Researcher: The target is the B12-binding domain-containing protein from Candidatus Hakubella thermalkaliphila, possibly one domain of it: MKVLLIYFDFPGDPKSLLEGWGFYSEGLASISAVLKQNKHNVSLLHLIKDISKEEFLLKIEKEKPDLIGFSFATTTFYRLSNYVKWIKMKFNIPIICGGYHPTLAPEEVLNIKEVDMVCIGEGEYPMLELCNKIEKKENYEYIDSLYVKTKDGIIKNKIRPLIENFTSTLRK

The starting nanobody, numbered sequentially along its chain, is: QVQLQESGGGLVQAGGSLRLSCAASGSIDPYDNWTWYRQAPGKQREWVATMFYYGATNYASSVEGRFTLSRDNAKNTVYLQMNSLKPEDTAVYYCNLISFRDSYWGQGTQVTVSS

Backbone model:
């Protein structure tokens, strides 16, 4: 399936706050590698400045993703709400948020009505399991490290332990 | 495989109320969102309101406080309660069910608000 990963990297933003999925070394690259190695298509949208609603929606329409992931730190969180609102006015693509701020303040992120899920901590295997379940049309509400909105409330799954098989997955 | 039928439109005087219904036939994905749009003569279609699968609602600023979404899960039906209607609310109102990549539209229902 096709995954679009979007991250905010504006020149004026403090870069030390972009942890987890983003700024620190191989976060998004590591997620992308794990997903690609397991036959998923991954595209990255690197936002270095705000873009218009029209330009953003054209990028989404061109990419035709099955899942959209946003990665952001606390200082870039305020940028999220417009982009997810624009998506949900035209598409019902699942939206998951990860990175430093979603890990520290998952409920605050989930208070944004257009956000479906939050990934807590490292995203490689939670994202892989999510992608596999969406592709197979299986229930994905019970994936470790995900907080998931449902019609009955928020399901807060257990935090996934250390990634022990990461190196062996990448070697393939 | 999903068909949508709007009802409840009509002619009403300014300050009046109408309740629109959108009933779905067929199998509904529990993660679908319900959306209302409207199109006035000579204007582009505009978003009115969204009901998310988990029950949250959003409204366009032009209708917030006057329009209210509700749902009857047993009937697979969403309602748009429109109060304090104004002549600028005159439009064809369309129900839209947005699934993952599929979108289902009703035929629309005319709302006319006279002064």

Modeller: All structures and effects on binding here are predicted, not measured.

Researcher: The first mutant changes the binder's phenylalanine 100 to histidine. This CDR3 ring rests against the target's Asp66 and Pro94. What happens?

Modeller: Predicted binding is greatly reduced, with no reliable placement on the target. Histidine is more polar and may suit the nonpolar ring of Pro94 poorly. The starting design remains our reference, the best so far.

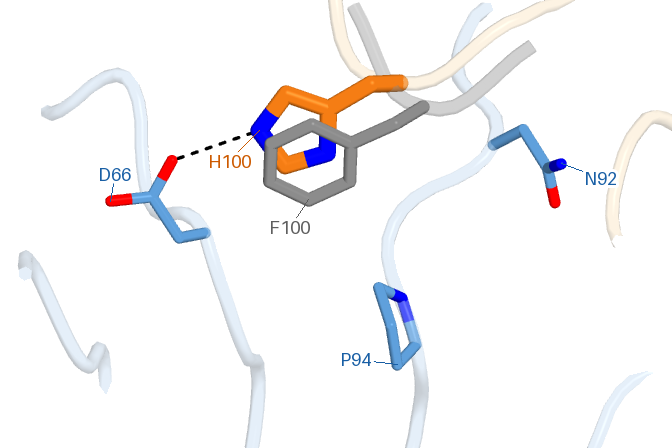
Phenylalanine 100 to histidine near the target's Asp66, Asn92 and Pro94, with old side chains gray, new ones orange and target residues blue. Here and below, any dashes link polar atoms that lie close in one sampled model; the description keeps to bonds found in a majority of the models.

Researcher: What about isoleucine 98 to threonine with serine 99 to proline? In CDR3, Ile98 lies against the target's Phe91 and Asn92, making a backbone hydrogen bond to the latter, while Ser99 only grazes Asn92.

Modeller: The pair is computed to be unfavorable and is dropped. Thr98 keeps the Asn92 contacts but loses Phe91, and the binder's Tyr54 loses its bond to target Lys149. Threonine may cover the aromatic ring less well, though proline could also strain the loop.

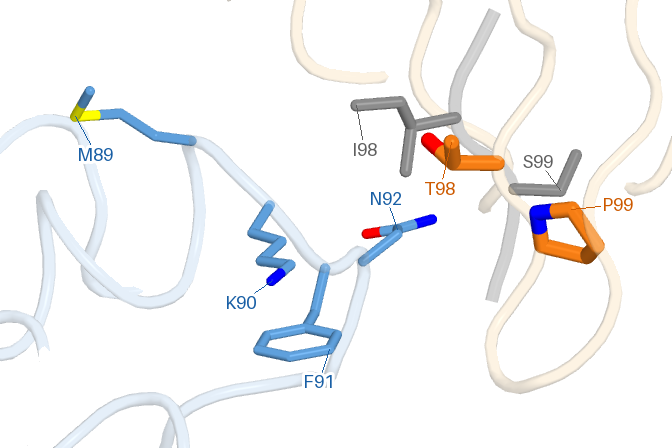
Isoleucine 98 to threonine and serine 99 to proline beside the target's Phe91 and Asn92.

Researcher: In CDR2, take tyrosine 53 to glutamine and alanine 56 to tyrosine. Tyr53 hydrogen-bonds to the target's Asp116 and contacts Lys149 and Thr150; Ala56 touches target Lys113.

Modeller: Predicted binding is sharply reduced, and the complex becomes uncertain, so the reference stays. Losing one ring or crowding Lys113 with another could each be responsible.

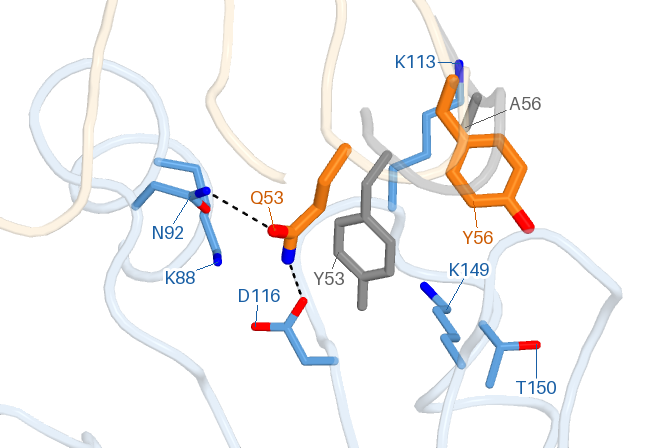
Tyrosine 53 to glutamine and alanine 56 to tyrosine near the target's Lys113, Asp116 and Lys149.

Researcher: And aspartate 29 to serine with isoleucine 98 to lysine? Asp29 in CDR1 has no lasting target contact, and Ile98 sits against the target's Phe91 and Asn92.

Modeller: Predicted binding is improved, making this the reference. Lys98 preserves those contacts, lies along target Lys90 and hydrogen-bonds to its backbone. Ser29 stays clear of the target, and the binder's Tyr54 and Asn58 lose bonds to target Lys149 and Lys113, respectively. Lysine's long nonpolar stem and bonding tip plausibly help, but the two substitutions cannot be separated.

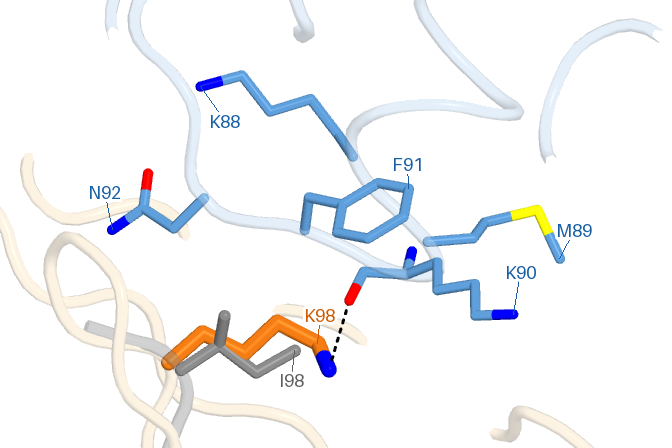
Isoleucine 98 to lysine beside the target's Lys90, Phe91 and Asn92.

Researcher: How about alanine 56 to glycine alone? That CDR2 methyl now just brushes the target's Lys113.

Modeller: This is computed to be favorable, and Gly56 joins the reference. It makes no persistent contact, but the binder's Tyr53 gains packing against target Lys149. Glycine's backbone freedom may let the loop settle better.

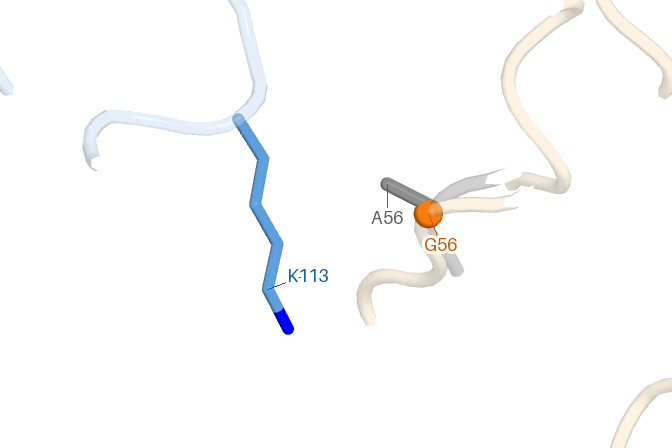
Alanine 56 to glycine near the target's Lys113.

Researcher: Next come proline 30 to arginine and phenylalanine 100 to leucine. Pro30 in CDR1 holds no target contact. Phe100 meets the target's Asp66 and Pro94 and shares a backbone hydrogen bond with Asn92.

Modeller: Together they give improved predicted binding, and both enter the reference. Arg30 forms a salt bridge with target Glu141, while Leu100 retains only the Asp66 contact. The charge pair is an appealing explanation, though leucine may contribute too.

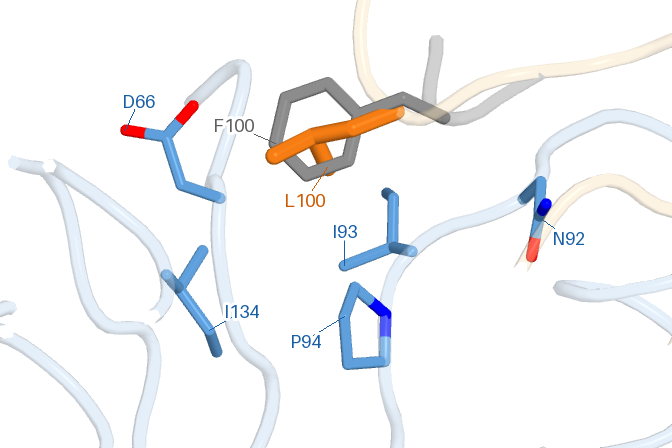
Phenylalanine 100 to leucine near the target's Asp66, Asn92 and Pro94.

Researcher: What follows from threonine 50 to alanine and phenylalanine 52 to proline in CDR2? Thr50 skims the target's Lys88, and Phe52 nestles against Lys88, Lys113 and Glu114.

Modeller: The combination is computed to be strongly unfavorable, with no dependable pose, and is discarded. Proline probably cannot replace a broad ring lying on those side-chain stems and may distort the loop. Alanine's share is unknown.

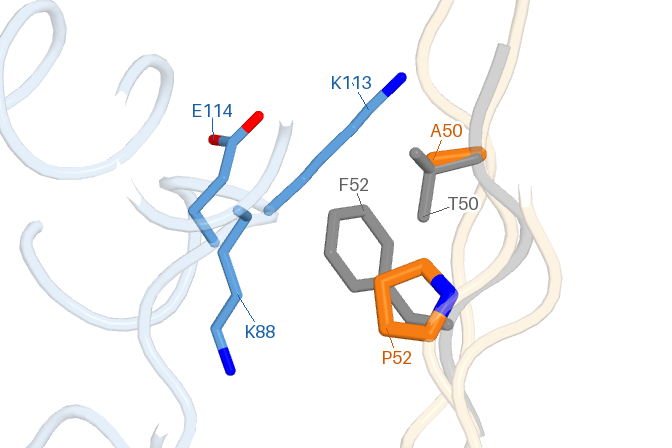
Threonine 50 to alanine and phenylalanine 52 to proline, overlaid on the reference pose near the target's Lys88, Lys113 and Glu114.

Researcher: Consider arginine 30 to isoleucine with leucine 100 to phenylalanine. Arg30 pairs with the target's Glu141, and Leu100 touches its Asp66.

Modeller: Predicted binding is reduced, so Arg30 and Leu100 stay. Phe100 regains target Pro94, but Ile30 finds no stable partner. That is consistent with a useful polar contact at 30, although both positions change again.

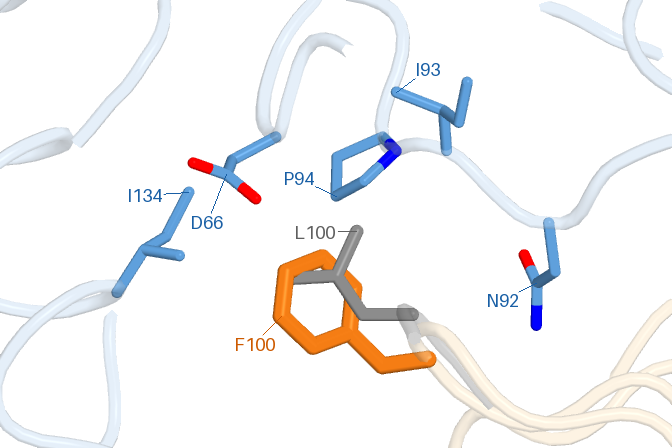
Leucine 100 to phenylalanine near the target's Asp66 and Pro94.

Researcher: Now asparagine 33 to tyrosine and phenylalanine 52 to glutamate. Asn33 in CDR1 touches and hydrogen-bonds to the target's Asn92; Phe52 contacts its Lys88, Lys113 and Glu114.

Modeller: These are computed to be highly unfavorable, leaving no convincing complex, and neither is kept. Tyrosine may be too bulky beside Asn92. Glutamate could pair with the lysines, but it removes the ring and brings negative charge near Glu114.

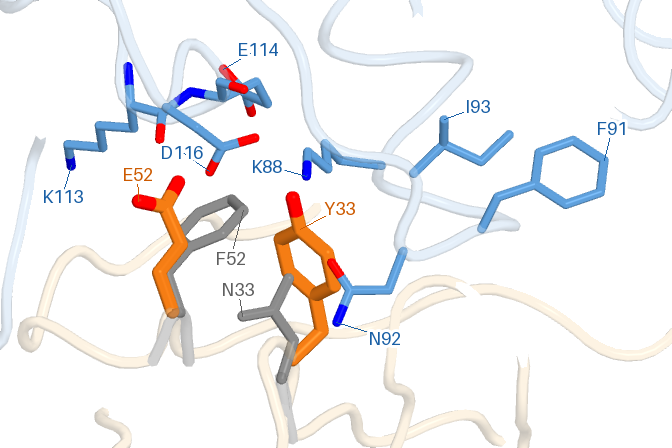
Asparagine 33 to tyrosine and phenylalanine 52 to glutamate, overlaid on the reference pose near the target's Lys88, Asn92 and Glu114.

Researcher: What of asparagine 33 to arginine with asparagine 58 to aspartate? Asn33 bonds to the target's Asn92, and Asn58 in CDR2 to its Glu114.

Modeller: Predicted binding is greatly reduced, and the reference stands. Arg33 bonds to the target backbone at Lys88 and Phe91 but sits near Lys88's positive charge. Asp58 gains a salt bridge to Lys113 while approaching negative Glu114. The binder's framework Tyr37 and Trp47 also lose their hold on target Met89, and Trp47 on Lys85. Repulsion and lost packing probably outweigh the new bonds.

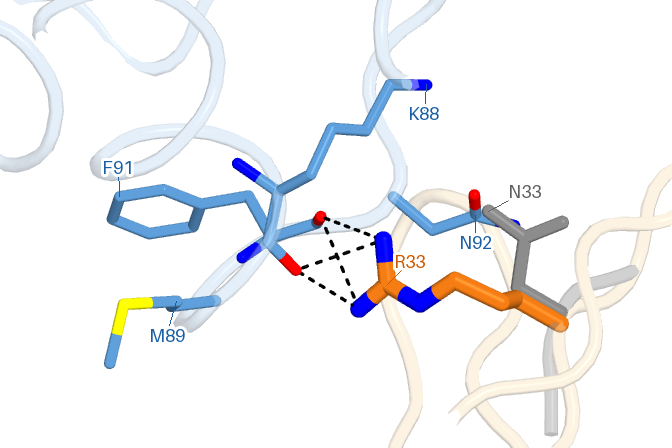
Asparagine 33 to arginine beside the target's Lys88, Phe91 and Asn92.

Researcher: Suppose we change tyrosine 31 to isoleucine and asparagine 58 to tyrosine. Tyr31 in CDR1 lies against the target's Tyr140 and Glu141, bonding to Glu141 and, through its backbone, to Asn92. Asn58 bonds to target Glu114.

Modeller: The mutant is computed to be very unfavorable, cannot be placed reliably and is set aside. Isoleucine lacks both ring and hydroxyl, while tyrosine at 58 may be too large. Either could explain it.

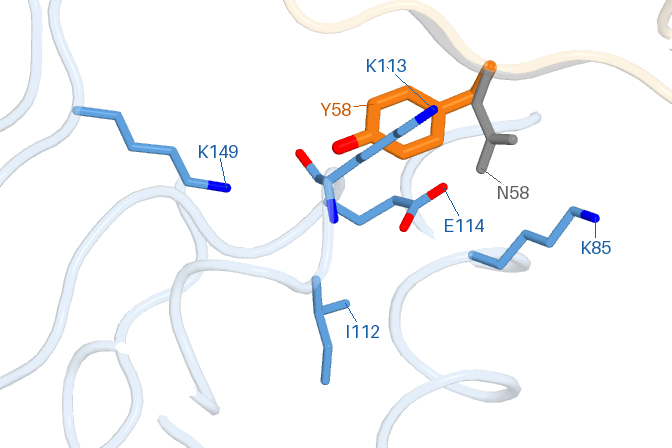
Asparagine 58 to tyrosine, overlaid on the reference pose near the target's Lys113 and Glu114.

Researcher: And tyrosine 54 to asparagine by itself? This CDR2 ring contacts the target's Lys149 and Thr150, with hydrogen bonds to Lys149 and the Lys113 backbone.

Modeller: That one substitution leaves predicted binding severely reduced and the pose unresolved, so Tyr54 stays. Asparagine can hydrogen-bond, but probably lacks the reach and flat surface to link these two parts of the target.

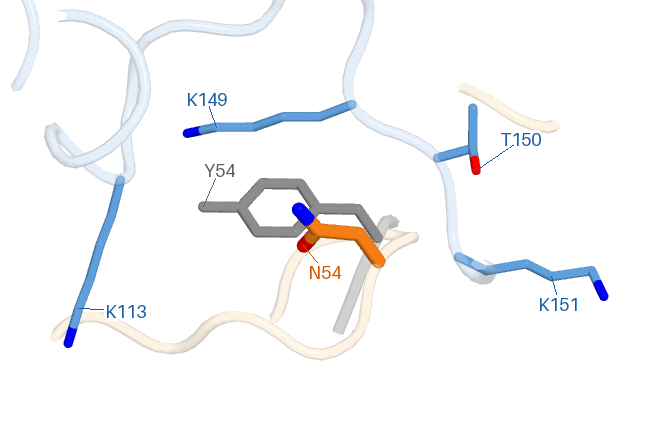
Tyrosine 54 to asparagine, overlaid on the reference pose near the target's Lys113, Lys149 and Thr150.

Researcher: How does phenylalanine 52 to glutamate fare with serine 99 to glutamine? Phe52 sits against the target's Lys88, Lys113 and Glu114, while Ser99 hardly reaches its Asn92.

Modeller: Predicted binding is again greatly reduced, without a trustworthy pose, and the reference holds. Glu52 is common to two such mutants, which casts suspicion on it without clearing Gln99.

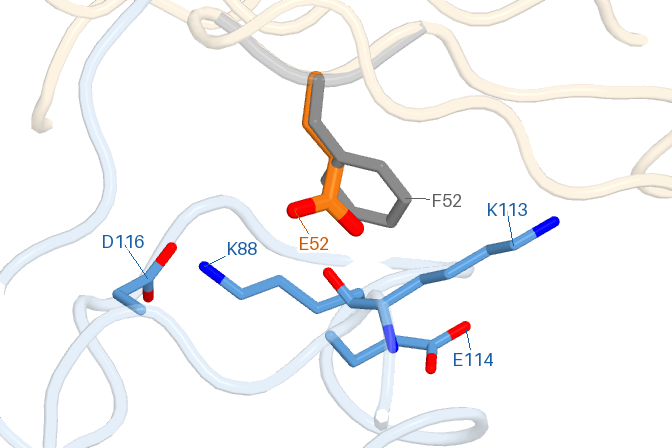
Phenylalanine 52 to glutamate, overlaid on the reference pose near the target's Lys88, Lys113 and Glu114.

Researcher: What about threonine 50 to lysine alone? Thr50 has only a glancing contact with the target's Lys88.

Modeller: It is computed to be unfavorable, so Thr50 remains. Lys50 bonds to the Lys88 backbone, and the binder's Asn58 regains target Lys113. However, binder Tyr37, Trp47 and Tyr54 lose contacts with target Met89, Lys85 and Lys149, respectively. The longer side chain seems to unsettle its neighbors.

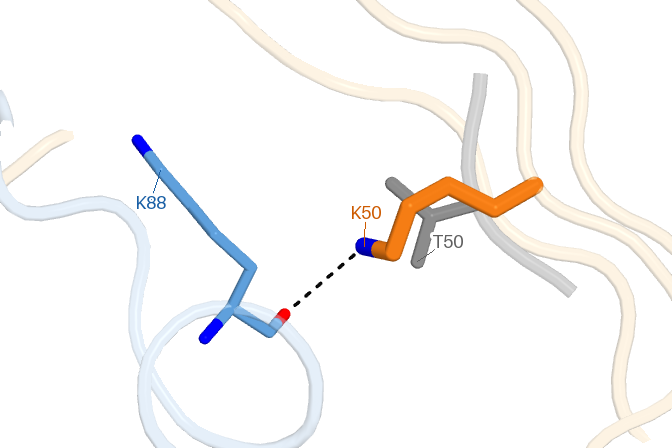
Threonine 50 to lysine beside the target's Lys88.

Researcher: Take phenylalanine 52 to histidine with leucine 100 to lysine. Phe52 covers parts of the target's Lys88, Lys113 and Glu114, and Leu100 meets its Asp66.

Modeller: The pair is computed to be strongly unfavorable and is not retained. No credible complex emerges, although histidine keeps a ring and lysine might have paired with Asp66. Both raise polarity where nonpolar packing may matter more.

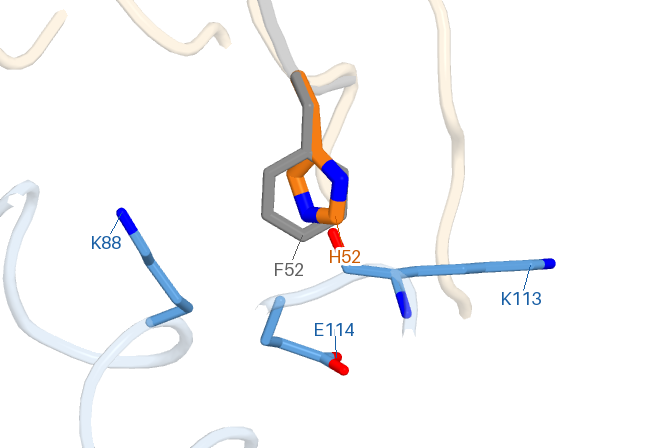
Phenylalanine 52 to histidine, overlaid on the reference pose near the target's Lys88, Lys113 and Glu114.

Researcher: And asparagine 33 to arginine with leucine 100 to aspartate? The original residues contact the target's Asn92 and Asp66, respectively.

Modeller: Predicted binding is heavily reduced and the placement is uncertain, so we keep the reference. Each substitution may bring like charges together, Arg33 with target Lys88 and Asp100 with Asp66.

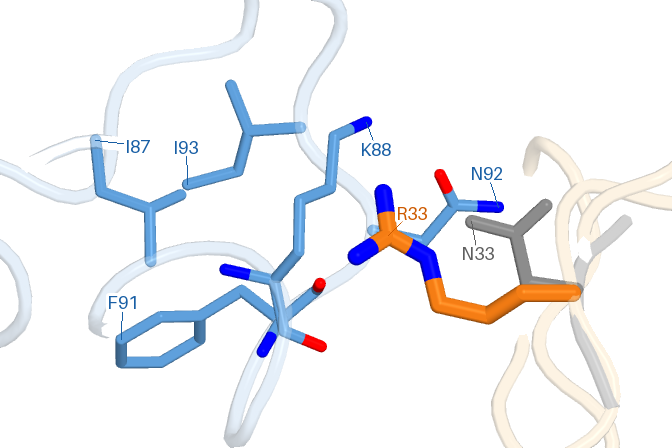
Asparagine 33 to arginine, overlaid on the reference pose near the target's Lys88, Phe91 and Asn92.

Researcher: What happens with tyrosine 53 to phenylalanine and tyrosine 54 to isoleucine? Tyr53 bonds to the target's Asp116 and Lys149 backbone, Tyr54 bonds to Lys149 and the Lys113 backbone, and both lean on Lys149.

Modeller: This is computed to be very unfavorable, with no settled pose, and both tyrosines stay. Removing two hydroxyls and a ring likely dismantles the bonding network. Since replacing Tyr54 alone is already so costly, Phe53 cannot be judged.

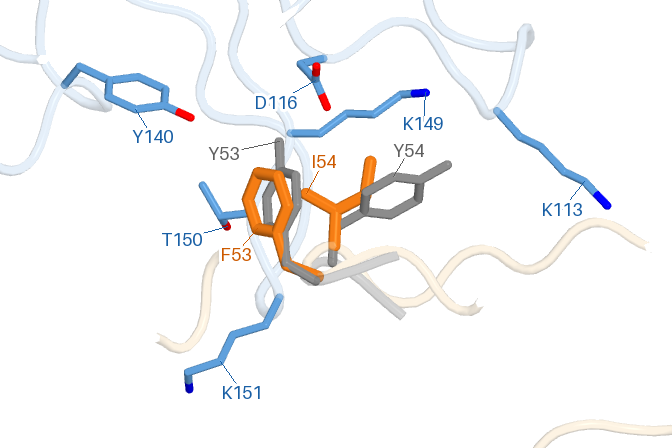
Tyrosine 53 to phenylalanine and tyrosine 54 to isoleucine, overlaid on the reference pose near the target's Lys113, Asp116 and Lys149.

Researcher: What about arginine 30 to tyrosine? Arg30 makes the salt bridge to the target's Glu141.

Modeller: Predicted binding is essentially unchanged, and Arg30 is retained. Tyr30 hydrogen-bonds to Glu141, touches target Lys151 and bonds to its backbone. Meanwhile, binder Tyr31 loses its packing on Glu141 and Tyr53 its bond to target Asp116. Gains and losses appear to balance, so positive charge seems optional here.

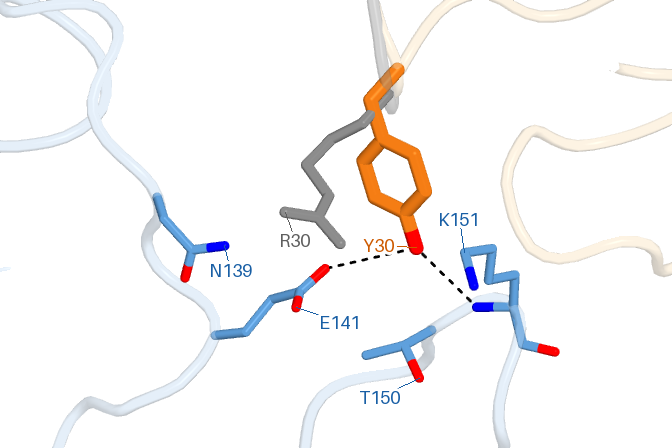
Arginine 30 to tyrosine near the target's Glu141 and Lys151.

Researcher: Which design comes out best overall?

Modeller: The reference carrying Ser29, Arg30, Gly56, Lys98 and Leu100. Its interface is confidently modelled, and predicted binding is greatly improved over the start. Its sequence is: QVQLQESGGGLVQAGGSLRLSCAASGSISRYDNWTWYRQAPGKQREWVATMFYYGGTNYASSVEGRFTLSRDNAKNTVYLQMNSLKPEDTAVYYCNLKSLRDSYWGQGTQVTVSS

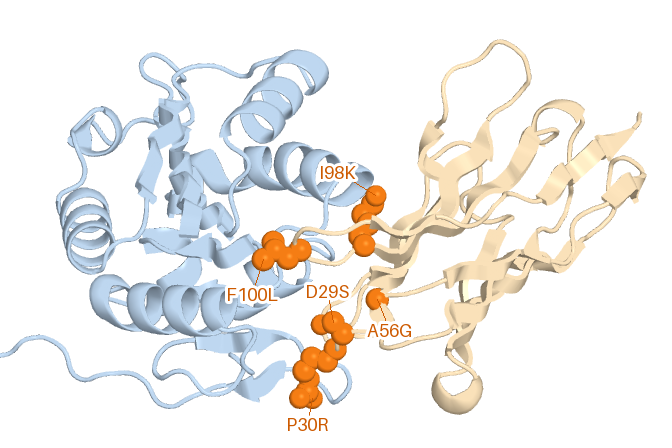
The final complex, with the target pale blue, the binder pale orange and side chains that differ from the start as orange spheres.

Researcher: What does this target want from a binder?

Modeller: The predictions favor an aromatic CDR2, with Phe52 against the target's Lys88, Lys113 and Glu114, and tyrosines 53 and 54 bonding around its Asp116, Lys113 and Lys149. The clearest single substitutions support Tyr54, flexible Gly56 and compact Thr50.

Evidence elsewhere comes mostly from pairs. It favors Tyr31 and a long hydrogen-bond donor at 30 facing target Glu141, small neutral asparagines at 33 and 58, lysine at 98 reaching the target's Lys90 backbone, and a nonpolar residue at 100 beside its Asp66. The binder's framework Tyr37 and Trp47 hold target Met89, and Arg101 pairs with Asp66, though none of the three is varied.

The predictions argue against stripping the CDR2 rings, adding bulk at 33 or 50, making 100 polar, and gaining a new bond at the price of like-charge neighbors or lost framework contacts.